# Editing a nanobody against a Comamonas DUF1289 protein

The target is a DUF1289 domain-containing protein from Comamonas.

Target sequence: MSCPLPPDALLDKARTVLGQGLLDAHAVEAPPSPCISVCRMDDDRSHCVGCLRTLDELRQWGKSDAATQRQIWGAVLQRCGMAQPTL

Starting nanobody, numbered sequentially along the chain: QVQLQESGGGLVQAGGSLRLSCAASGSLSNILLTDWDRQAPGKQRELVATIDDEGGTIYADSVKGRFTISRDNAKNTVYLQMNSLKPEDTAVYYCNADEMQPDGSLEEYWGQGTQVTVSS

Nothing here is measured in a lab: every structure is a prediction, and every effect is judged by computation.

## 1. M100N

Given M100N, in the binder's CDR3, the variant is expected to bind about as well as the starting design. Methionine rests against target C39, while the shorter, polar asparagine only grazes it. That hydrophobic contact seems to contribute little, and the starting design remains the incumbent.

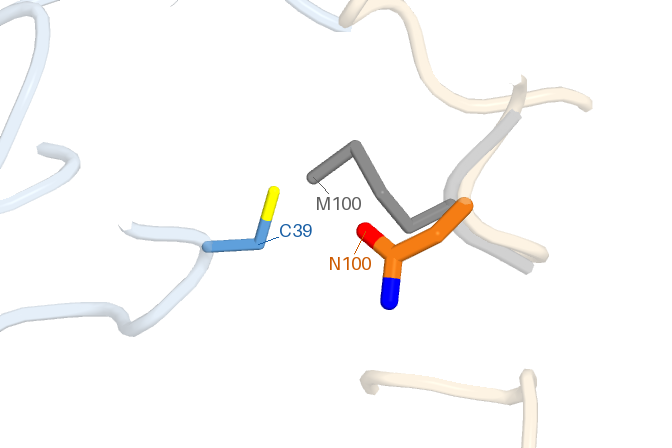
Binder edit M100N beside target C39, with the old side chain in gray, the new one in orange and target residues in blue. The close-ups each come from a single predicted structure, whose polar contacts are dashed; only those that persist from model to model count as bonds in the text.

## 2. G56S

In the modelling, G56S in CDR2 appears to boost binding. Serine keeps the backbone hydrogen bond that glycine makes to target R45, while binder G104 loses its backbone bond to target R53. These contacts do not explain the gain, though serine, being less flexible than glycine, may steady the loop. This variant becomes the incumbent.

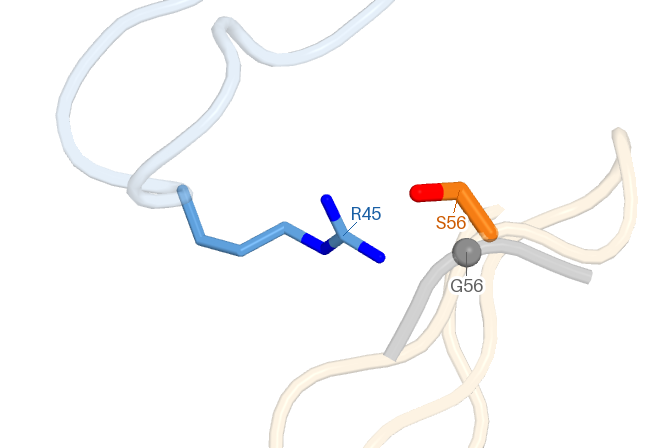
Binder edit G56S with target R45.

## 3. L33Y

For the L33Y variant, predicted binding deteriorates. This CDR1 leucine nestles against target R45 and L55, and with tyrosine there the model cannot place the binder reliably. A rigid, hydroxyl-bearing ring may be too large for a spot that suits a compact aliphatic side chain. Leucine stays.

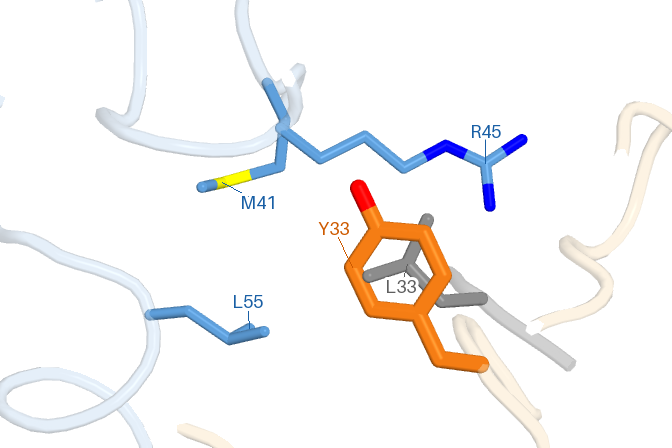
Binder edit L33Y among target M41, R45 and L55.

## 4. N96D

With N96D in CDR3, the variant is expected to fall short of the incumbent. Asparagine only brushes target R59, whereas aspartate forms a salt bridge with it, so the contacts alone would suggest a gain. However, binder D98 and E108 already pair with that arginine, and another carboxylate may crowd negative charge together. The edit is dropped.

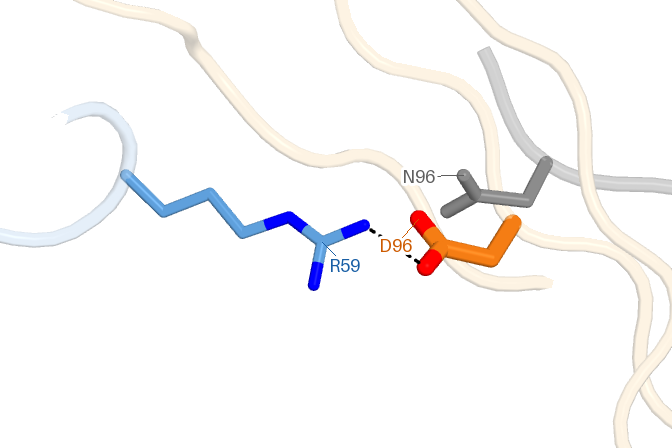
Binder edit N96D with target R59.

## 5. D98W

D98W, also in CDR3, is predicted to compromise binding severely. Aspartate forms a salt bridge with R59, on a target helix, and the tryptophan variant has no dependable binding geometry. The edit both removes the charge and adds a bulky ring, and either could be responsible. D98 is retained.

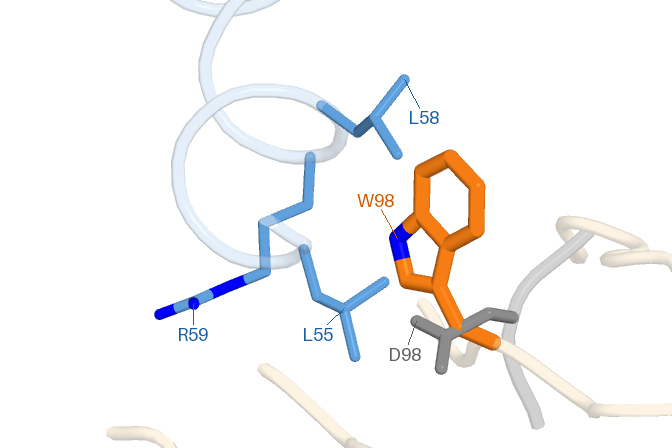
Binder edit D98W near target L55, L58 and R59.

## 6. G104Y and S105Y

For the variant with G104Y and S105Y in CDR3, modelled binding weakens. In the incumbent, G104 lies lightly against target C35, R53 and L58, and S105 leans on target W61. With both tyrosines present, the binder's placement becomes uncertain. The loop may have too little room for them, but neither can be blamed individually, and both are discarded.

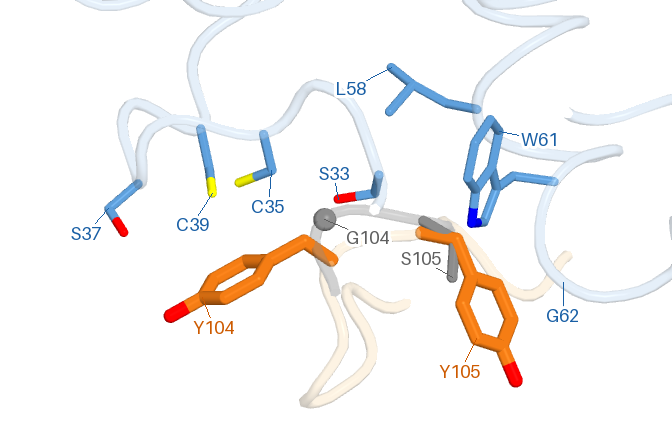
Binder edits G104Y and S105Y near target C35, L58 and W61.

## 7. D98E and E108W

Given D98E and E108W, the variant is expected to fall far below the incumbent. Both original CDR3 residues form salt bridges with target R59, and E108 also lies against its side chain. The variant yields no trustworthy arrangement of the complex. Glutamate keeps the charge at 98 but lengthens its reach, while tryptophan trades the charge at 108 for bulk. Their effects cannot be separated, and neither is kept.

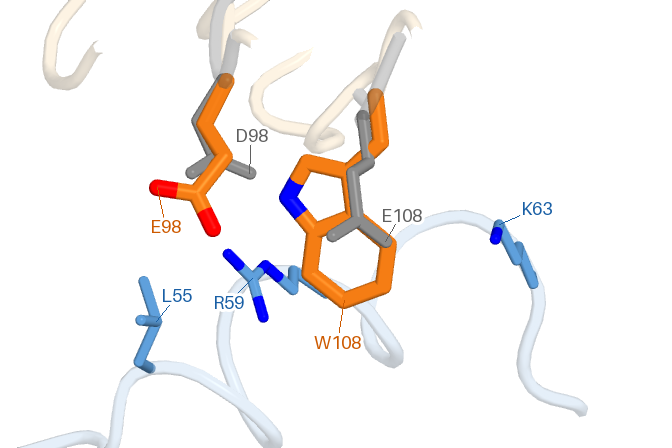
Binder edits D98E and E108W, laid onto the earlier design's pose, near target L55, R59 and K63.

## 8. D98Y

By the calculation, D98Y appears to damage binding heavily. The salt bridge to target R59 is given up, and again the model finds no convincing way to dock the binder. Tyrosine can hydrogen bond, but like tryptophan it is large and uncharged, which suggests that an aromatic ring is a poor substitute for this carboxylate. The incumbent stands.

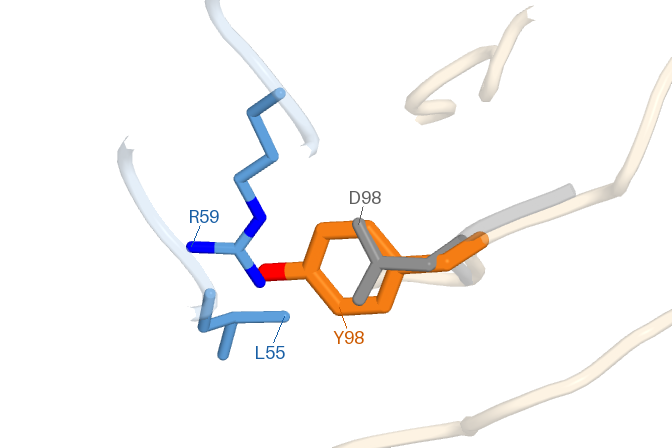
Binder edit D98Y, laid onto the earlier design's pose, near target L55 and R59.

## 9. E108Q

For the E108Q variant, predicted binding improves. Glutamine still lies against target R59 but gives up glutamate's salt bridge. Since the two residues have nearly the same shape, the useful feature here seems to be the fit, with the charge dispensable. Together with N96D, this suggests that R59 gains nothing from acidic partners beyond binder D98. The variant becomes the incumbent.

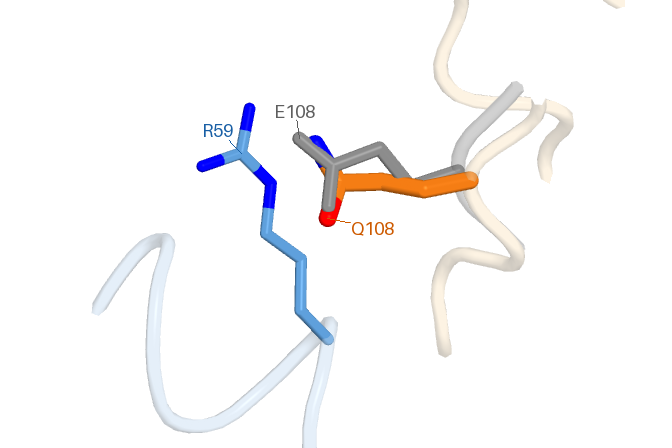
Binder edit E108Q with target R59.

## 10. T57Q and I58V

With T57Q and I58V in CDR2, the variant is expected to roughly equal the incumbent. Glutamine, like threonine, only skims target R45, and valine keeps isoleucine's contact with it. Binder S56 gains a hydrogen bond to R45, while binder L33 loses its packing there. These changes may offset each other, and the edits are not carried forward.

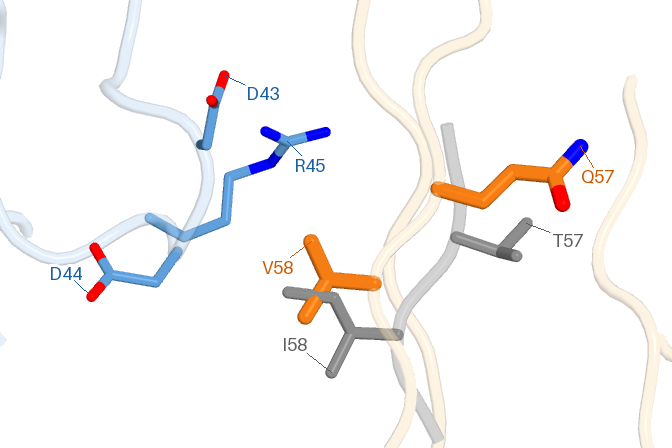
Binder edits T57Q and I58V near target D43, D44 and R45.

## 11. I58L and M100N

Together, I58L and M100N are predicted to strengthen binding. Binder I58 sits against target R45, whereas leucine makes only light contact with target D43, D44 and R45. Asparagine at 100 again loosens the contact with target C39. Binder D52 also loses its packing with target R45, and binder D103 a backbone hydrogen bond to target R53.

Thinner contacts offer no explanation for the gain. M100N alone was about neutral in the starting design, which hints at the leucine, but I58L is not tested alone. Both edits enter the incumbent.

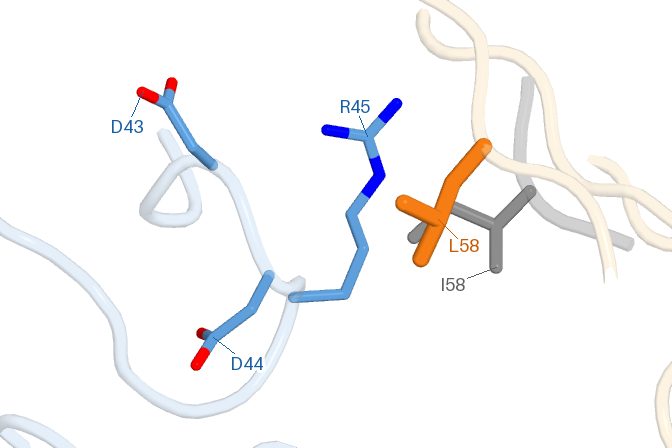
Binder edit I58L near target D43, D44 and R45.

## 12. E54R and S105G

For the variant with E54R in CDR2 and S105G in CDR3, computed binding improves. Arginine at 54 still lies against target R40, but replaces a salt bridge with a close approach of like charges. Glycine at 105 gives up serine's packing with target W61 and only brushes target R53, L58 and W61. Meanwhile, binder N100 settles against target C39, and the backbone hydrogen bond of binder D103 moves from target S33 to W61.

Glycine may let CDR3 seat itself better, and arginines can stack despite their charge, but neither edit can claim the credit. Both are carried forward.

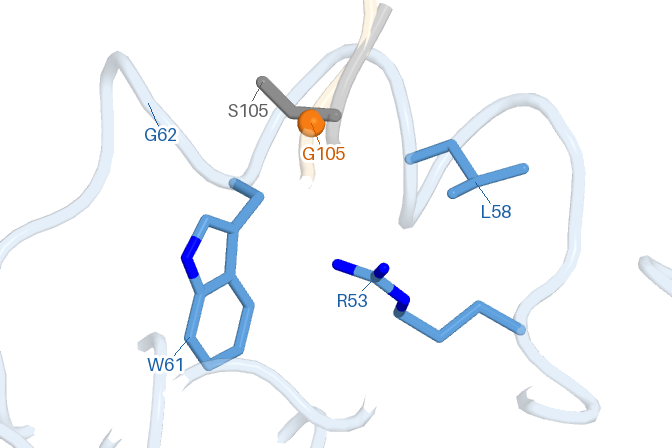
Binder edit S105G near target R53, L58, W61 and G62.

## 13. D98N

Given D98N, the variant is expected to bind less well than the incumbent. The salt bridge to target R59 becomes a hydrogen bond. Asparagine keeps aspartate's size, so this is good evidence that the charge itself matters at 98. The much larger losses with tryptophan and tyrosine, in an earlier incumbent, suggest that bulk adds a further penalty. D98 stays.

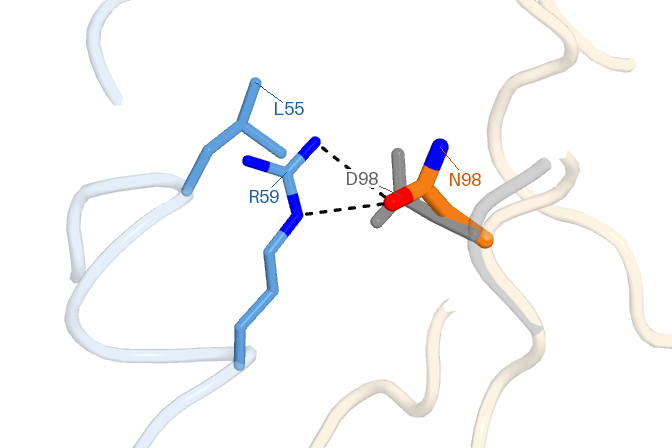
Binder edit D98N near target L55 and R59.

## 14. I51D

In the modelling, I51D in CDR2 appears to compromise binding. Both residues make only marginal contact with target R45, and aspartate forms no salt bridge with it. This isoleucine usually points into a nanobody's core, so a charge here may disturb the support beneath the loop. The edit is dropped.

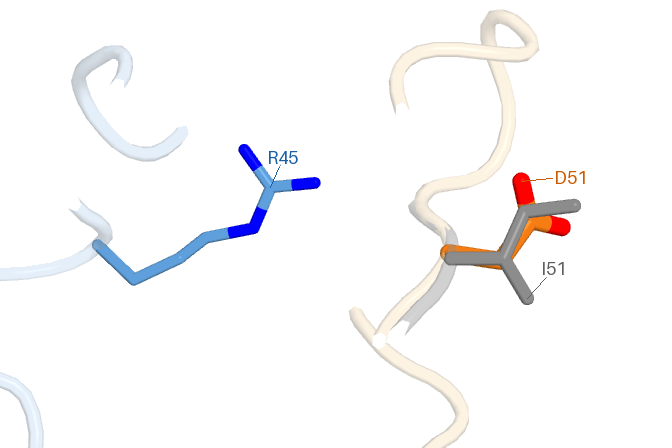
Binder edit I51D with target R45.

## 15. D103F

For the D103F variant, predicted binding declines. The backbone of this CDR3 aspartate hydrogen bonds to target W61. Phenylalanine loses that bond and only grazes target S33 and W61. A side chain can influence where its backbone sits, and the ring may shift the loop without finding useful packing. Aspartate is kept.

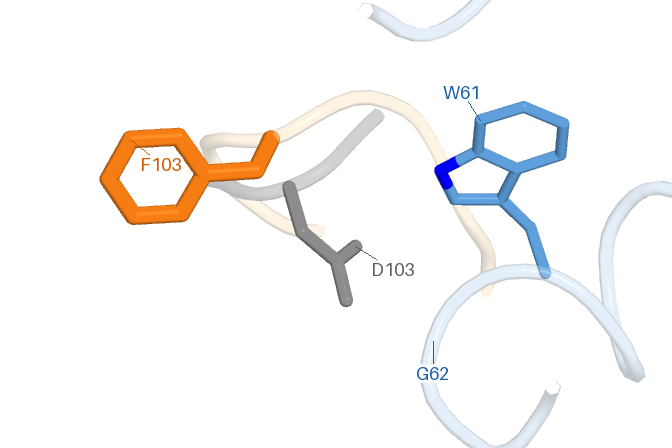
Binder edit D103F near target W61 and G62.

## 16. G104F

With G104F, the variant is expected to trail the incumbent. Phenylalanine keeps the backbone hydrogen bond to target R53 that glycine makes in this incumbent, and adds packing against target W61. However, the backbone bond of binder D103 switches from target W61 back to S33. The ring may gain its contact at the cost of the loop's preferred shape, which also fits the paired tyrosine variant. Glycine remains.

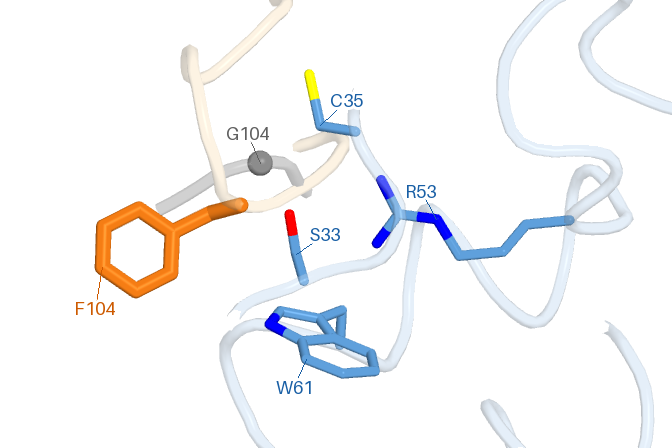
Binder edit G104F among target S33, C35, R53 and W61.

## 17. L106M

L106M in CDR3 is predicted to weaken binding. Leucine makes a backbone-to-backbone hydrogen bond with target L58 and fits against target L58 and R59. Methionine preserves the bond and the L58 contact but loses the packing with R59. A branched side chain seems to cover this stretch of helix better than a flexible, linear one, and leucine stays.

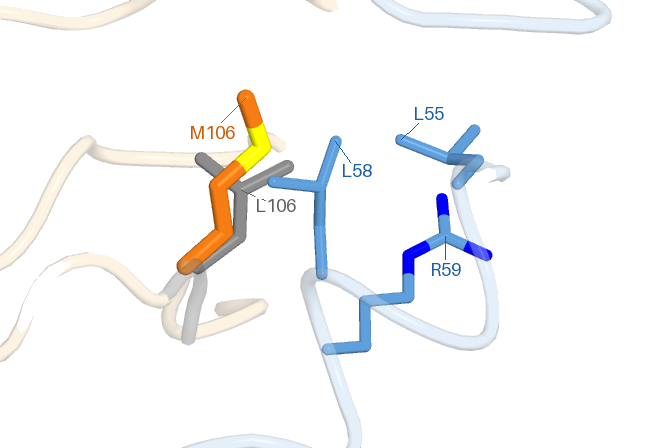
Binder edit L106M near target L55, L58 and R59.

## 18. I51D and D103W

For the variant with I51D and D103W, modelled binding deteriorates. Position 51 still has little contact with target R45. Tryptophan at 103 rests against target G62, and its backbone bonds to target S33 instead of W61. I51D is already unfavorable alone, so the effect of tryptophan is unresolved, except that it does not rescue the pair. Neither edit is kept.

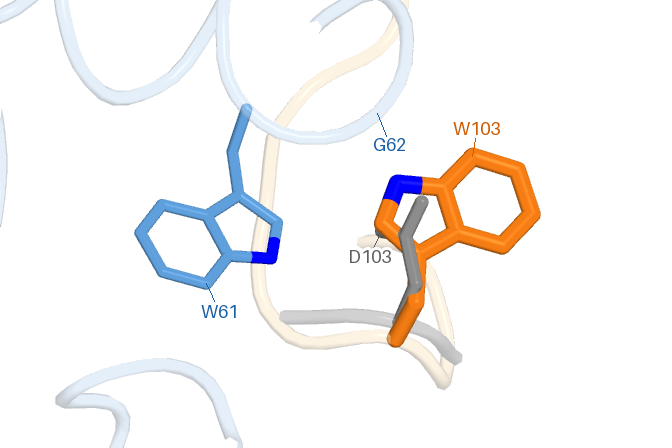
Binder edit D103W near target W61 and G62.

## What this target wants from a binder

The best design is variant 12, carrying E54R, G56S, I58L, M100N, S105G and E108Q. It is predicted to bind far better than the starting design, although its modelled interface is only moderately confident.

Final sequence: QVQLQESGGGLVQAGGSLRLSCAASGSLSNILLTDWDRQAPGKQRELVATIDDRGSTLYADSVKGRFTISRDNAKNTVYLQMNSLKPEDTAVYYCNADENQPDGGLEQYWGQGTQVTVSS

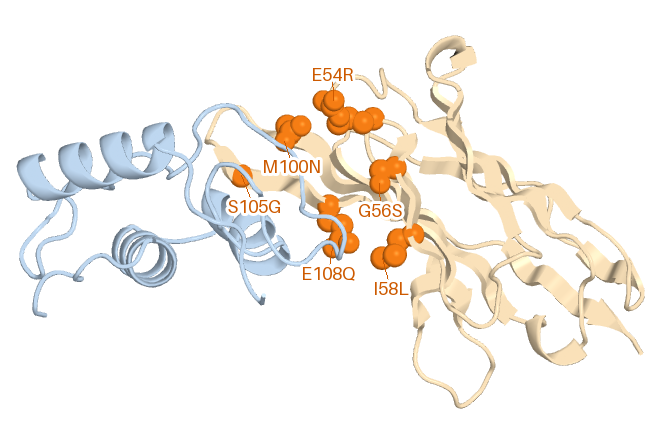
The whole final complex, with the target in pale blue, the binder in pale orange and side chains that differ from the start as orange spheres.

The predictions favor a binder anchored on the helix bearing target L58 and R59. That means a short, charged aspartate at binder 98, a branched leucine at 106, and neutral amides at 96 and 108. Nearby, they favor aspartate at binder 103 and glycine at 104, whose backbones bond to target W61 and R53, respectively.

Around target M41, R45 and L55, the predictions favor leucine over tyrosine at binder 33, serine over glycine at 56, and isoleucine over aspartate at 51. Binder R54, L58, N100 and G105 belong to the best design, but their benefit is seen only in pairs.

The main things to avoid are loss of the charge at binder 98, extra acids around target R59, and aromatic rings at binder 33, 98, 103 and 104. On this target, an added salt bridge or packing contact does not by itself mean stronger predicted binding.